Side-chain replacements in a nanobody against a bacterial DUF3764 protein

The target is a bacterial DUF3764 domain-containing protein, and the sequence used here may represent a single domain of it.

Target sequence: MKIIINVRITQGYEKWVELFHSADAVREEYGVTVLAYGHDKDDESNVYQVIEIESMERMQEAMSNPELQKMRTDAGVDLDSQKITFLVE

Starting nanobody (VHH) sequence: QWQLVESGGGLVQAGGSLRLSCTASGFPVSGNNMGWYRQTAGNEREWVALIQKDGKTNYADSVKGRFTISRDNAKNTVYLQMNSLKPEDTAVYYCTALRVDKKEYEFNFYWGQGTPVTVSS

Predicted complex (target, then binder):
Amino acid sequence: MKIIINVRITQGYEKWVELFHSADAVREEYGVTVLAYGHDKDDESNVYQVIEIESMERMQEAMSNPELQKMRTDAGVDLDSQKITFLVE
Amino acid sequence: QWQLVESGGGLVQAGGSLRLSCTASGFPVSGNNMGWYRQTAGNEREWVALIQKDGKTNYADSVKGRFTISRDNAKNTVYLQMNSLKPEDTAVYYCTALRVDKKEYEFNFYWGQGTPVTVSS
Repeated sequence: MKIIINVRITQGYEKWVELFHSADAVREEYGVTVLAYGHDKDDESNVYQVIEIESMERMQEAMSNPELQKMRTDAGVDLDSQKITFLVE
Repeated sequence: QWQLVESGGGLVQAGGSLRLSCTASGFPVSGNNMGWYRQTAGNEREWVALIQKDGKTNYADSVKGRFTISRDNAKNTVYLQMNSLKPEDTAVYYCTALRVDKKEYEFNFYWGQGTPVTVSS
């Protein structure tokens, strides 16, 4: 299934991109495929990802993974800002 | 109606100890991955500790060896034992759980209201 994740970041977009890619191998382990990512053209702190996940259960495992939690902390992700949209094709 | 209520925060001198509690209602802590985050003024929440459904635990480097996460399934409560506290540990501590509900298309972190901890030098 495909989902959109929107979050705000506080440490800059370039740092977020670097840390985001540092987790590519961990995402692959959880069956998470990154289809697209970027920031709002008018707000570099407003980041979007489009991802494909194998299941909600696998995504729950990924979101609880300590390496991915640390990555979000280091990138300055505001967890209270997180919005998730489920897509239907 | 998943709810998390933290308690046990307070003022303690450096080198001291505190035990934080997080009581859950609406779901069993044993069936979910549970965690602790903390937040200082002007900063985002940072991860502190995780206890997985299978009981495996993980810690942020800054607290490893000093903090221990545990749970009591009978009391539906998760604990954070904080030893050898430093002024840098001063923060509001939040308990969290990740809810996934396939029927409702829900995938959300649940947070308590937080319990403040102050470590004085």

The site of interest is largely helical and takes in much of the target's surface from M56 to Q82, together with M1, I84 and F86 on strands and T10 on a loop. It mixes nonpolar side chains, such as M59, M63, P66 and L79, with polar and charged ones, such as E57, Q60, E61, R72 and D80.

All structures and outcomes here are computed predictions, and none has been checked by experiment. Nanobody residues are numbered sequentially along the chain. Each variant is built on and compared with the parent, meaning the best design so far. The first parent is the starting nanobody, which cannot be placed on the target with confidence.

1. V100Q and K102W, both in the binder's CDR3, are together predicted to weaken binding. A small branched hydrocarbon becomes a polar amide, and a flexible cation becomes a bulky aromatic. Neither parent nor variant has a reliable placement, so there are no contacts to explain the loss. The starting design remains the parent.

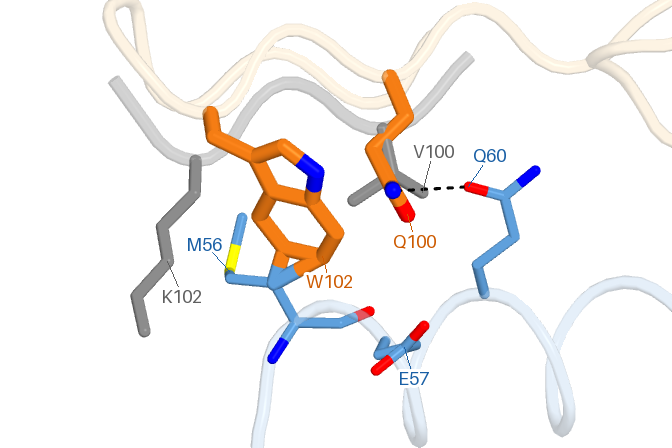
Binder replacements V100Q and K102W with target M56, E57 and Q60, with old side chains in gray, new ones in orange and target residues in blue. Here and below, any dashes link polar atoms that lie close in one sampled model; the discussion ignores those that don't recur across predictions.

2. N58R, in CDR2, is predicted to be deleterious. A short neutral amide gives way to a long, positively charged side chain. The binding mode is uncertain both before and after, which leaves open whether length or charge is responsible. N58 is retained.

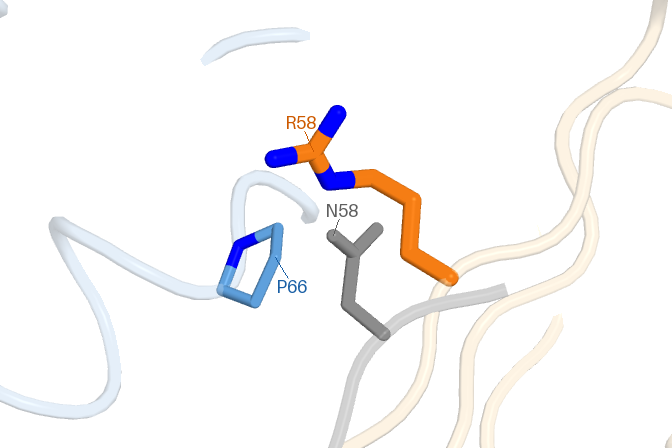
Binder replacement N58R, shown with target P66.

3. L50A, also in CDR2, is predicted to be neutral. Trimming leucine to a methyl group removes most of its nonpolar surface, yet the design fares about as before and still lacks a dependable orientation. This says little about what the position could contribute to a formed interface, and the replacement is not carried forward.

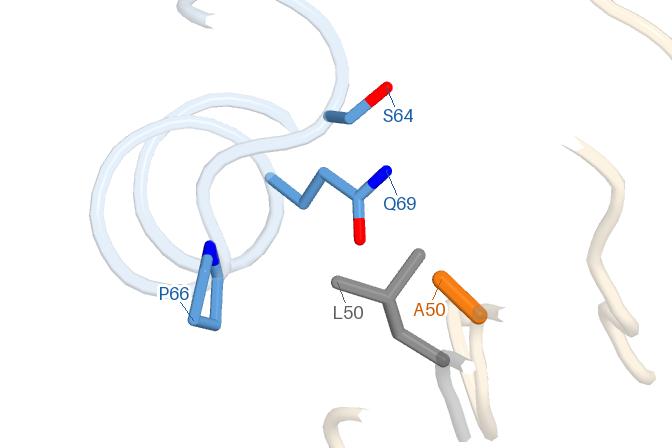
Binder replacement L50A, shown with target S64, P66 and Q69.

4. The CDR3 pair V100W and D101Q is inferior to the parent by the score. It adds a large indole ring and removes the negative charge next door. Tryptophan can bury a broad surface when a suitable hollow is available, but no trustworthy interface emerges here. Both replacements are dropped.

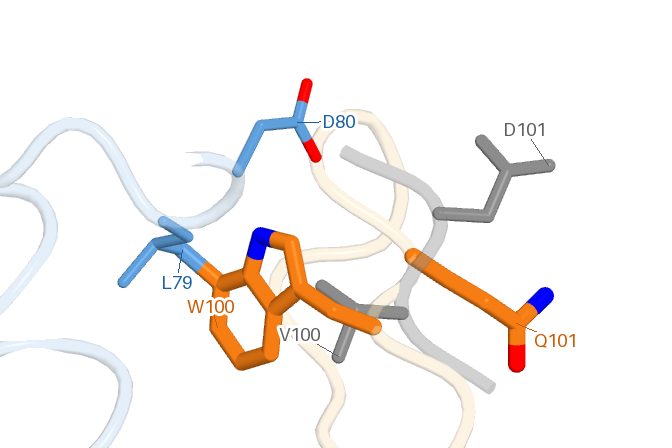
V100W and D101Q with target L79 and D80, the old binder overlaid on the new pose.

5. Combining L98V with D101G in CDR3 is predicted to be harmful. Valine shortens a nonpolar side chain, while glycine removes a carboxylate and frees the backbone. Extra loop flexibility could carry a cost, but the uncertain models cannot confirm this or separate the two replacements. The parent stands.

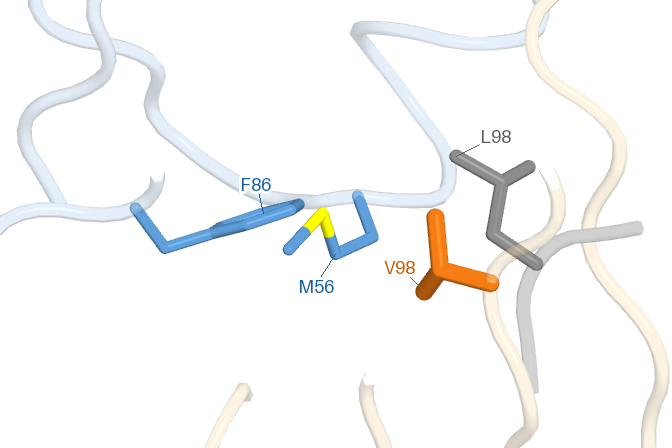
L98V with target M56 and F86, the old binder overlaid on the new pose.

6. Y105F and E106H, further along CDR3, are predicted to weaken binding. The first keeps the aromatic ring but loses its hydroxyl, and the second exchanges an acid for an imidazole. No target partners can be firmly assigned to the old or new residues, and neither replacement is kept.

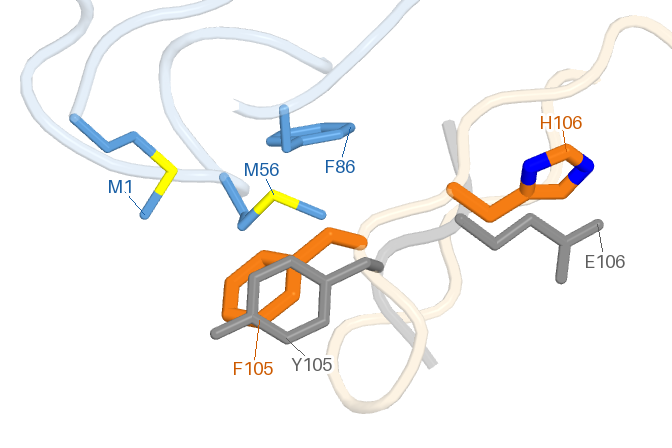
Binder replacements Y105F and E106H, shown with target M1, M56 and F86.

7. V100S alone is predicted to be deleterious. This CDR3 position stays small but becomes polar, and the complex remains poorly defined. Every variant so far that removes this valine has fared worse, which may reflect a preference for a compact nonpolar residue, although only serine isolates the position. V100 stays.

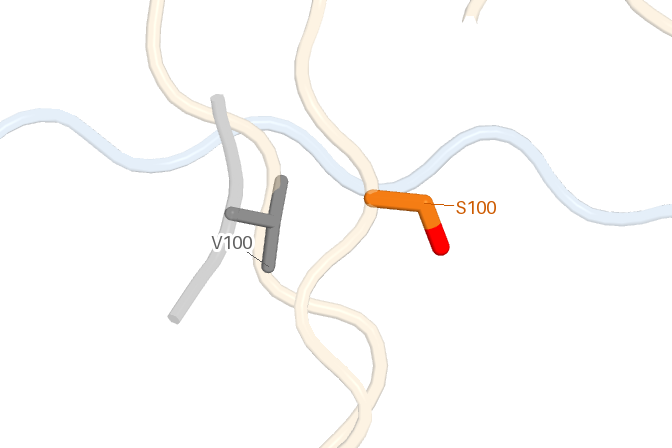
V100S, the old binder overlaid on the new pose, with no target residue near enough to draw.

8. With F109I in CDR3, the design is inferior by the score. The side chain remains hydrophobic but trades a flat ring for a branched aliphatic group. Hydrophobicity alone therefore seems insufficient here, though there is no credible binding geometry to show why. The parent keeps F109.

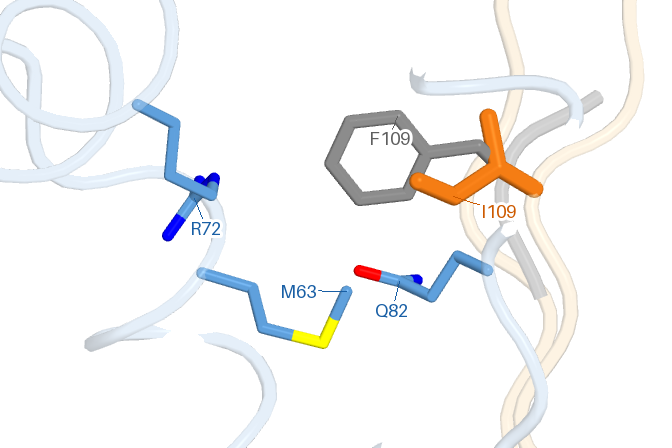
Binder replacement F109I, shown with target M63, R72 and Q82.

9. L50F in CDR2 and D101K in CDR3 are jointly predicted to be harmful. One enlarges a nonpolar side chain and the other reverses a charge. The nanobody's position is still unsettled, so the loss cannot be traced to a contact, and the pair is set aside.

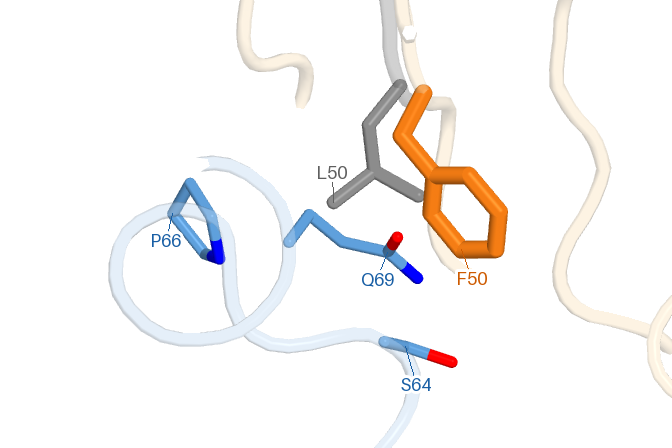
Binder replacement L50F, shown with target S64, P66 and Q69.

10. N33Q in CDR1, made with L50V in CDR2, is predicted to weaken binding. Both are conservative: the amide gains a methylene and the aliphatic side chain loses one. Such changes alter reach more than chemistry, but neither model is certain enough to show whether reach matters. The parent is unchanged.

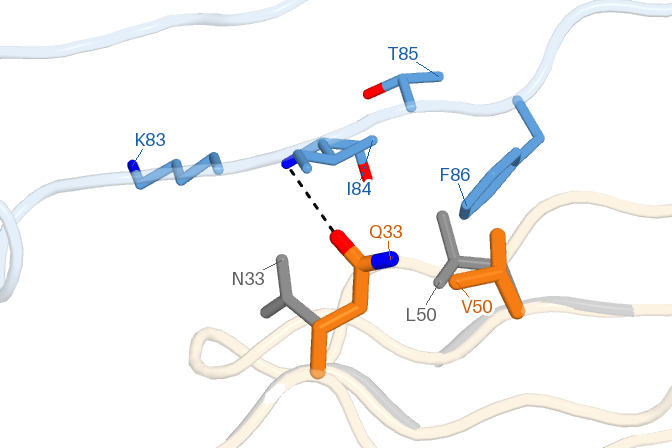
N33Q and L50V with target K83, I84, T85 and F86, the old binder overlaid on the new pose.

11. E106L is predicted to be deleterious. It turns a charged CDR3 residue into a hydrophobic one, again without a well-defined complex. Variant 6 also removes this glutamate and also loses ground, so the acid may be useful, though no contact accounts for it. E106 is retained.

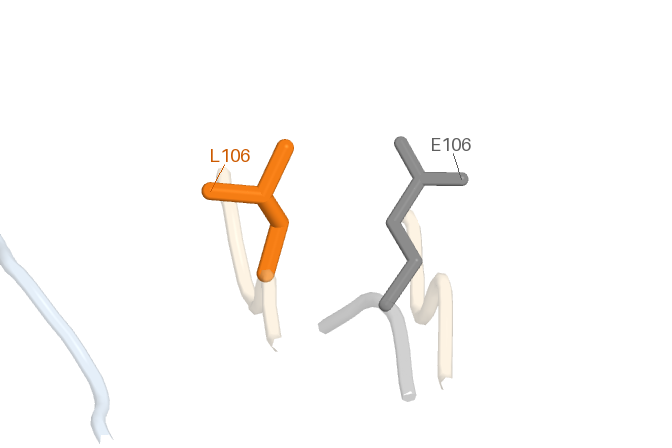
Binder replacement E106L, with no target residue near enough to draw.

12. The CDR3 variant L98S is inferior to the parent by the score. Serine offers a small hydroxyl-bearing group where leucine offers a sizeable nonpolar one. Taken with variant 5, this suggests that shrinking position 98 is unhelpful, an inference with no reliable contacts behind it. The starting design is still the parent.

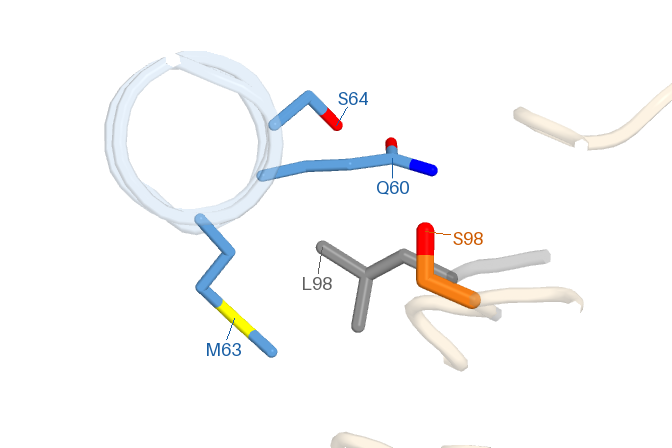
Binder replacement L98S, shown with target Q60, M63 and S64.

13. L98I and F109Y, both in CDR3, are predicted to strengthen binding greatly. Unlike its parent, this variant settles into a defined position on the target. Binder I98 lies against target Q60 and M63 and makes a backbone hydrogen bond to Q60. Binder Y109 rests against target M63, L79 and Q82 and hydrogen-bonds to R72. Isoleucine preserves leucine's nonpolar bulk in a different shape, while tyrosine preserves the ring and adds a hydroxyl, which plausibly suits a nonpolar patch with a polar edge. Neither replacement is tested alone, so the gain belongs to the pair. This variant becomes the parent.

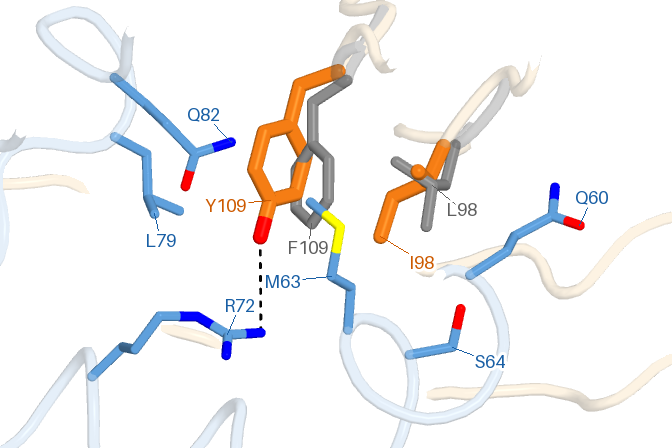
Binder replacements L98I and F109Y, shown with target Q60, M63, S64, R72, L79 and Q82.

14. N58H, in CDR2, is far superior to the new parent by the score. The asparagine already touches target P66, and the histidine has the same partner. A flat imidazole may fit against the proline ring better than a small amide does, as aromatic rings often do, but the unchanged contact does not explain so large a gain. H58 is carried forward with I98 and Y109.

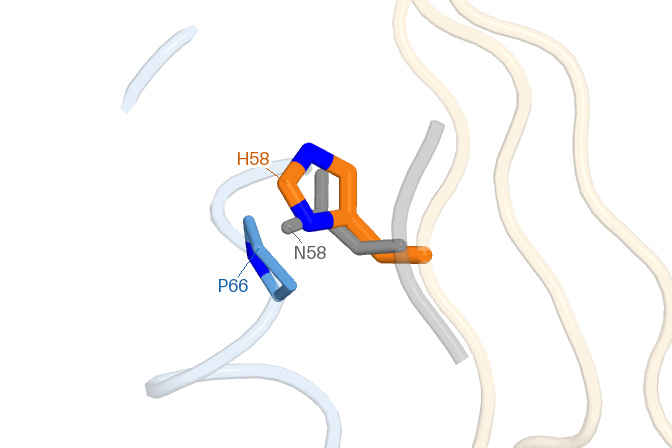
Binder replacement N58H, shown with target P66.

15. N32W in CDR1 and H58D in CDR2 are together predicted to be strongly deleterious. In the parent, binder N32 only grazes target Q60, while H58 sits against target P66. The variant can no longer be placed with confidence. Tryptophan may be too bulky for the rim of the interface, or aspartate may be a poor partner for the nonpolar proline, and the two effects cannot be separated. Both replacements are discarded.

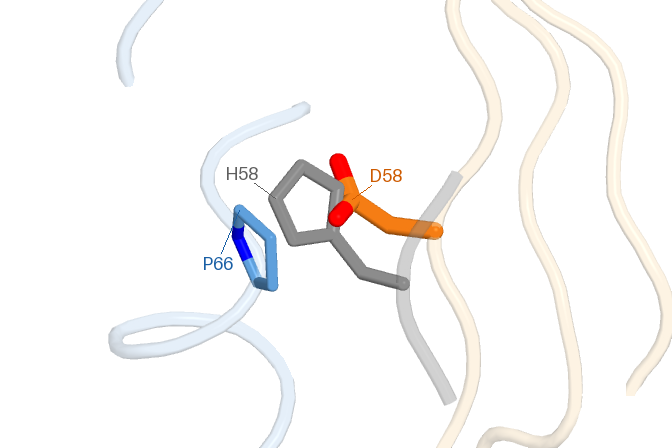
Binder replacement H58D, shown with target P66.

16. H58L on its own is predicted to weaken binding sharply. The parent's CDR2 histidine contacts target P66, whereas with leucine the whole binding mode becomes uncertain. A nonpolar side chain is apparently not enough. Histidine's combination of a flat ring and polar nitrogens may be what matters, a reading consistent with the asparagine, arginine and aspartate results too. H58 stays.

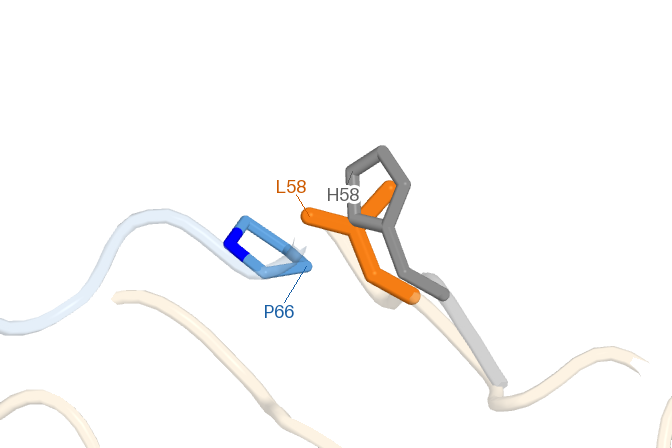
Binder replacement H58L, shown with target P66.

17. The neighbouring CDR3 replacements F107W and N108E are predicted to be very harmful. In the parent, binder F107 nestles among target M56, M59, Q60, M63, I84 and F86, and N108 hydrogen-bonds to both the backbone and side chain of target Q82. No dependable arrangement survives in the variant. The larger indole may overfill this mostly hydrophobic patch, and glutamate lacks the hydrogen-bond donor of asparagine's amide. Either change could be responsible, and neither is kept.

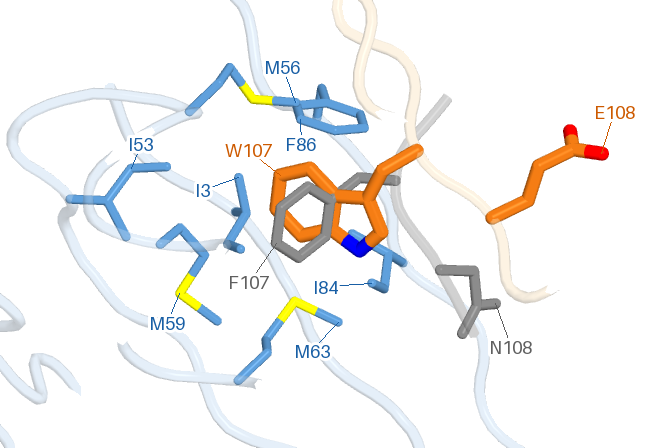
Binder replacements F107W and N108E, shown with target I3, I53, M56, M59, M63, I84 and F86.

18. F107I, in CDR3, is predicted to be beneficial. Isoleucine keeps the phenylalanine's contacts with target M59, Q60, M63, I84 and F86 but no longer reaches M56. Elsewhere, binder framework residue Y37 gains packing against target Q69, while binder I98 loses its contact with target S64. The smaller branched side chain may let the nanobody seat itself more comfortably, although these mixed changes do not establish the cause. I107 is retained.

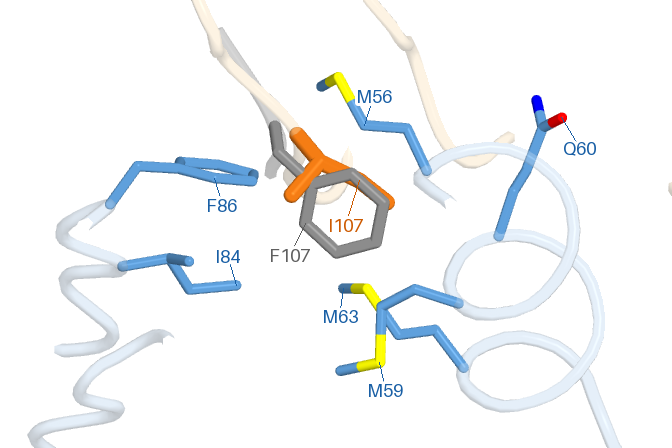
Binder replacement F107I, shown with target M56, M59, Q60, M63, I84 and F86.

The best design overall is variant 18, which carries N58H, L98I, F107I and F109Y. It is far superior to the starting nanobody by the score, and its interface is predicted with confidence.

Final sequence: QWQLVESGGGLVQAGGSLRLSCTASGFPVSGNNMGWYRQTAGNEREWVALIQKDGKTHYADSVKGRFTISRDNAKNTVYLQMNSLKPEDTAVYYCTAIRVDKKEYEINYYWGQGTPVTVSS

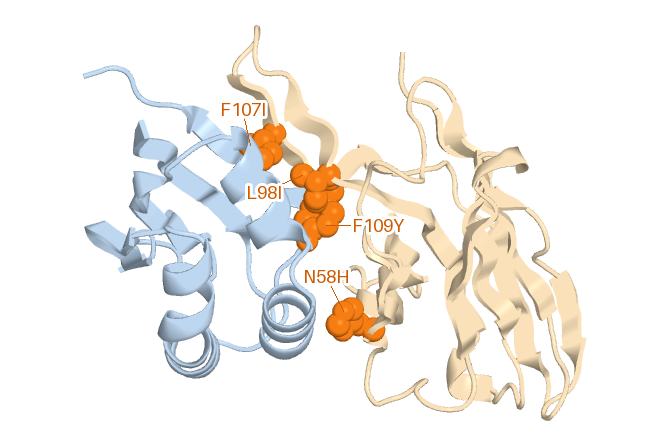
The whole final complex, with the target in pale blue, the binder in pale orange and side chains that differ from the start as orange spheres.

Against this target, the predictions favor a CDR3 that covers the nonpolar surface around target M63 with side chains of the appropriate size. Isoleucine is preferred to phenylalanine at binder position 107, facing target M59, M63, I84 and F86. Binder I98 and Y109 are favored as a pair, the first supplying aliphatic bulk and the second a ring that packs while the residue hydrogen-bonds to target R72 and the M63 backbone. Nearby, binder N108 provides an amide for target Q82, V100 meets target M56 and Q60, and Y105 meets target F86.

Outside CDR3, the clearest predicted preference is for histidine at binder position 58, which joins L50 and W47 around target P66. The final model also pairs binder K53, K102 and R45 with the target acids E61, E57 and D80, respectively, and has binder N33 hydrogen-bonding to target E61 and S64. Framework residues extend the interface, with Y37 bonding to target Q69, E44 bonding to target T10 and W111 lying on target L79. These supporting roles are read from the model, and most are never probed by a replacement.

The predictions argue against leucine or arginine at binder position 58, serine at 98 or 100, leucine at 106 and isoleucine at 109, although all but H58L are tested before the binder has a defined position. They also strongly disfavor N32W with H58D, and F107W with N108E. No variant that adds a tryptophan improves on its parent, and the favored changes are modest adjustments of shape and hydrogen bonding at positions facing the target.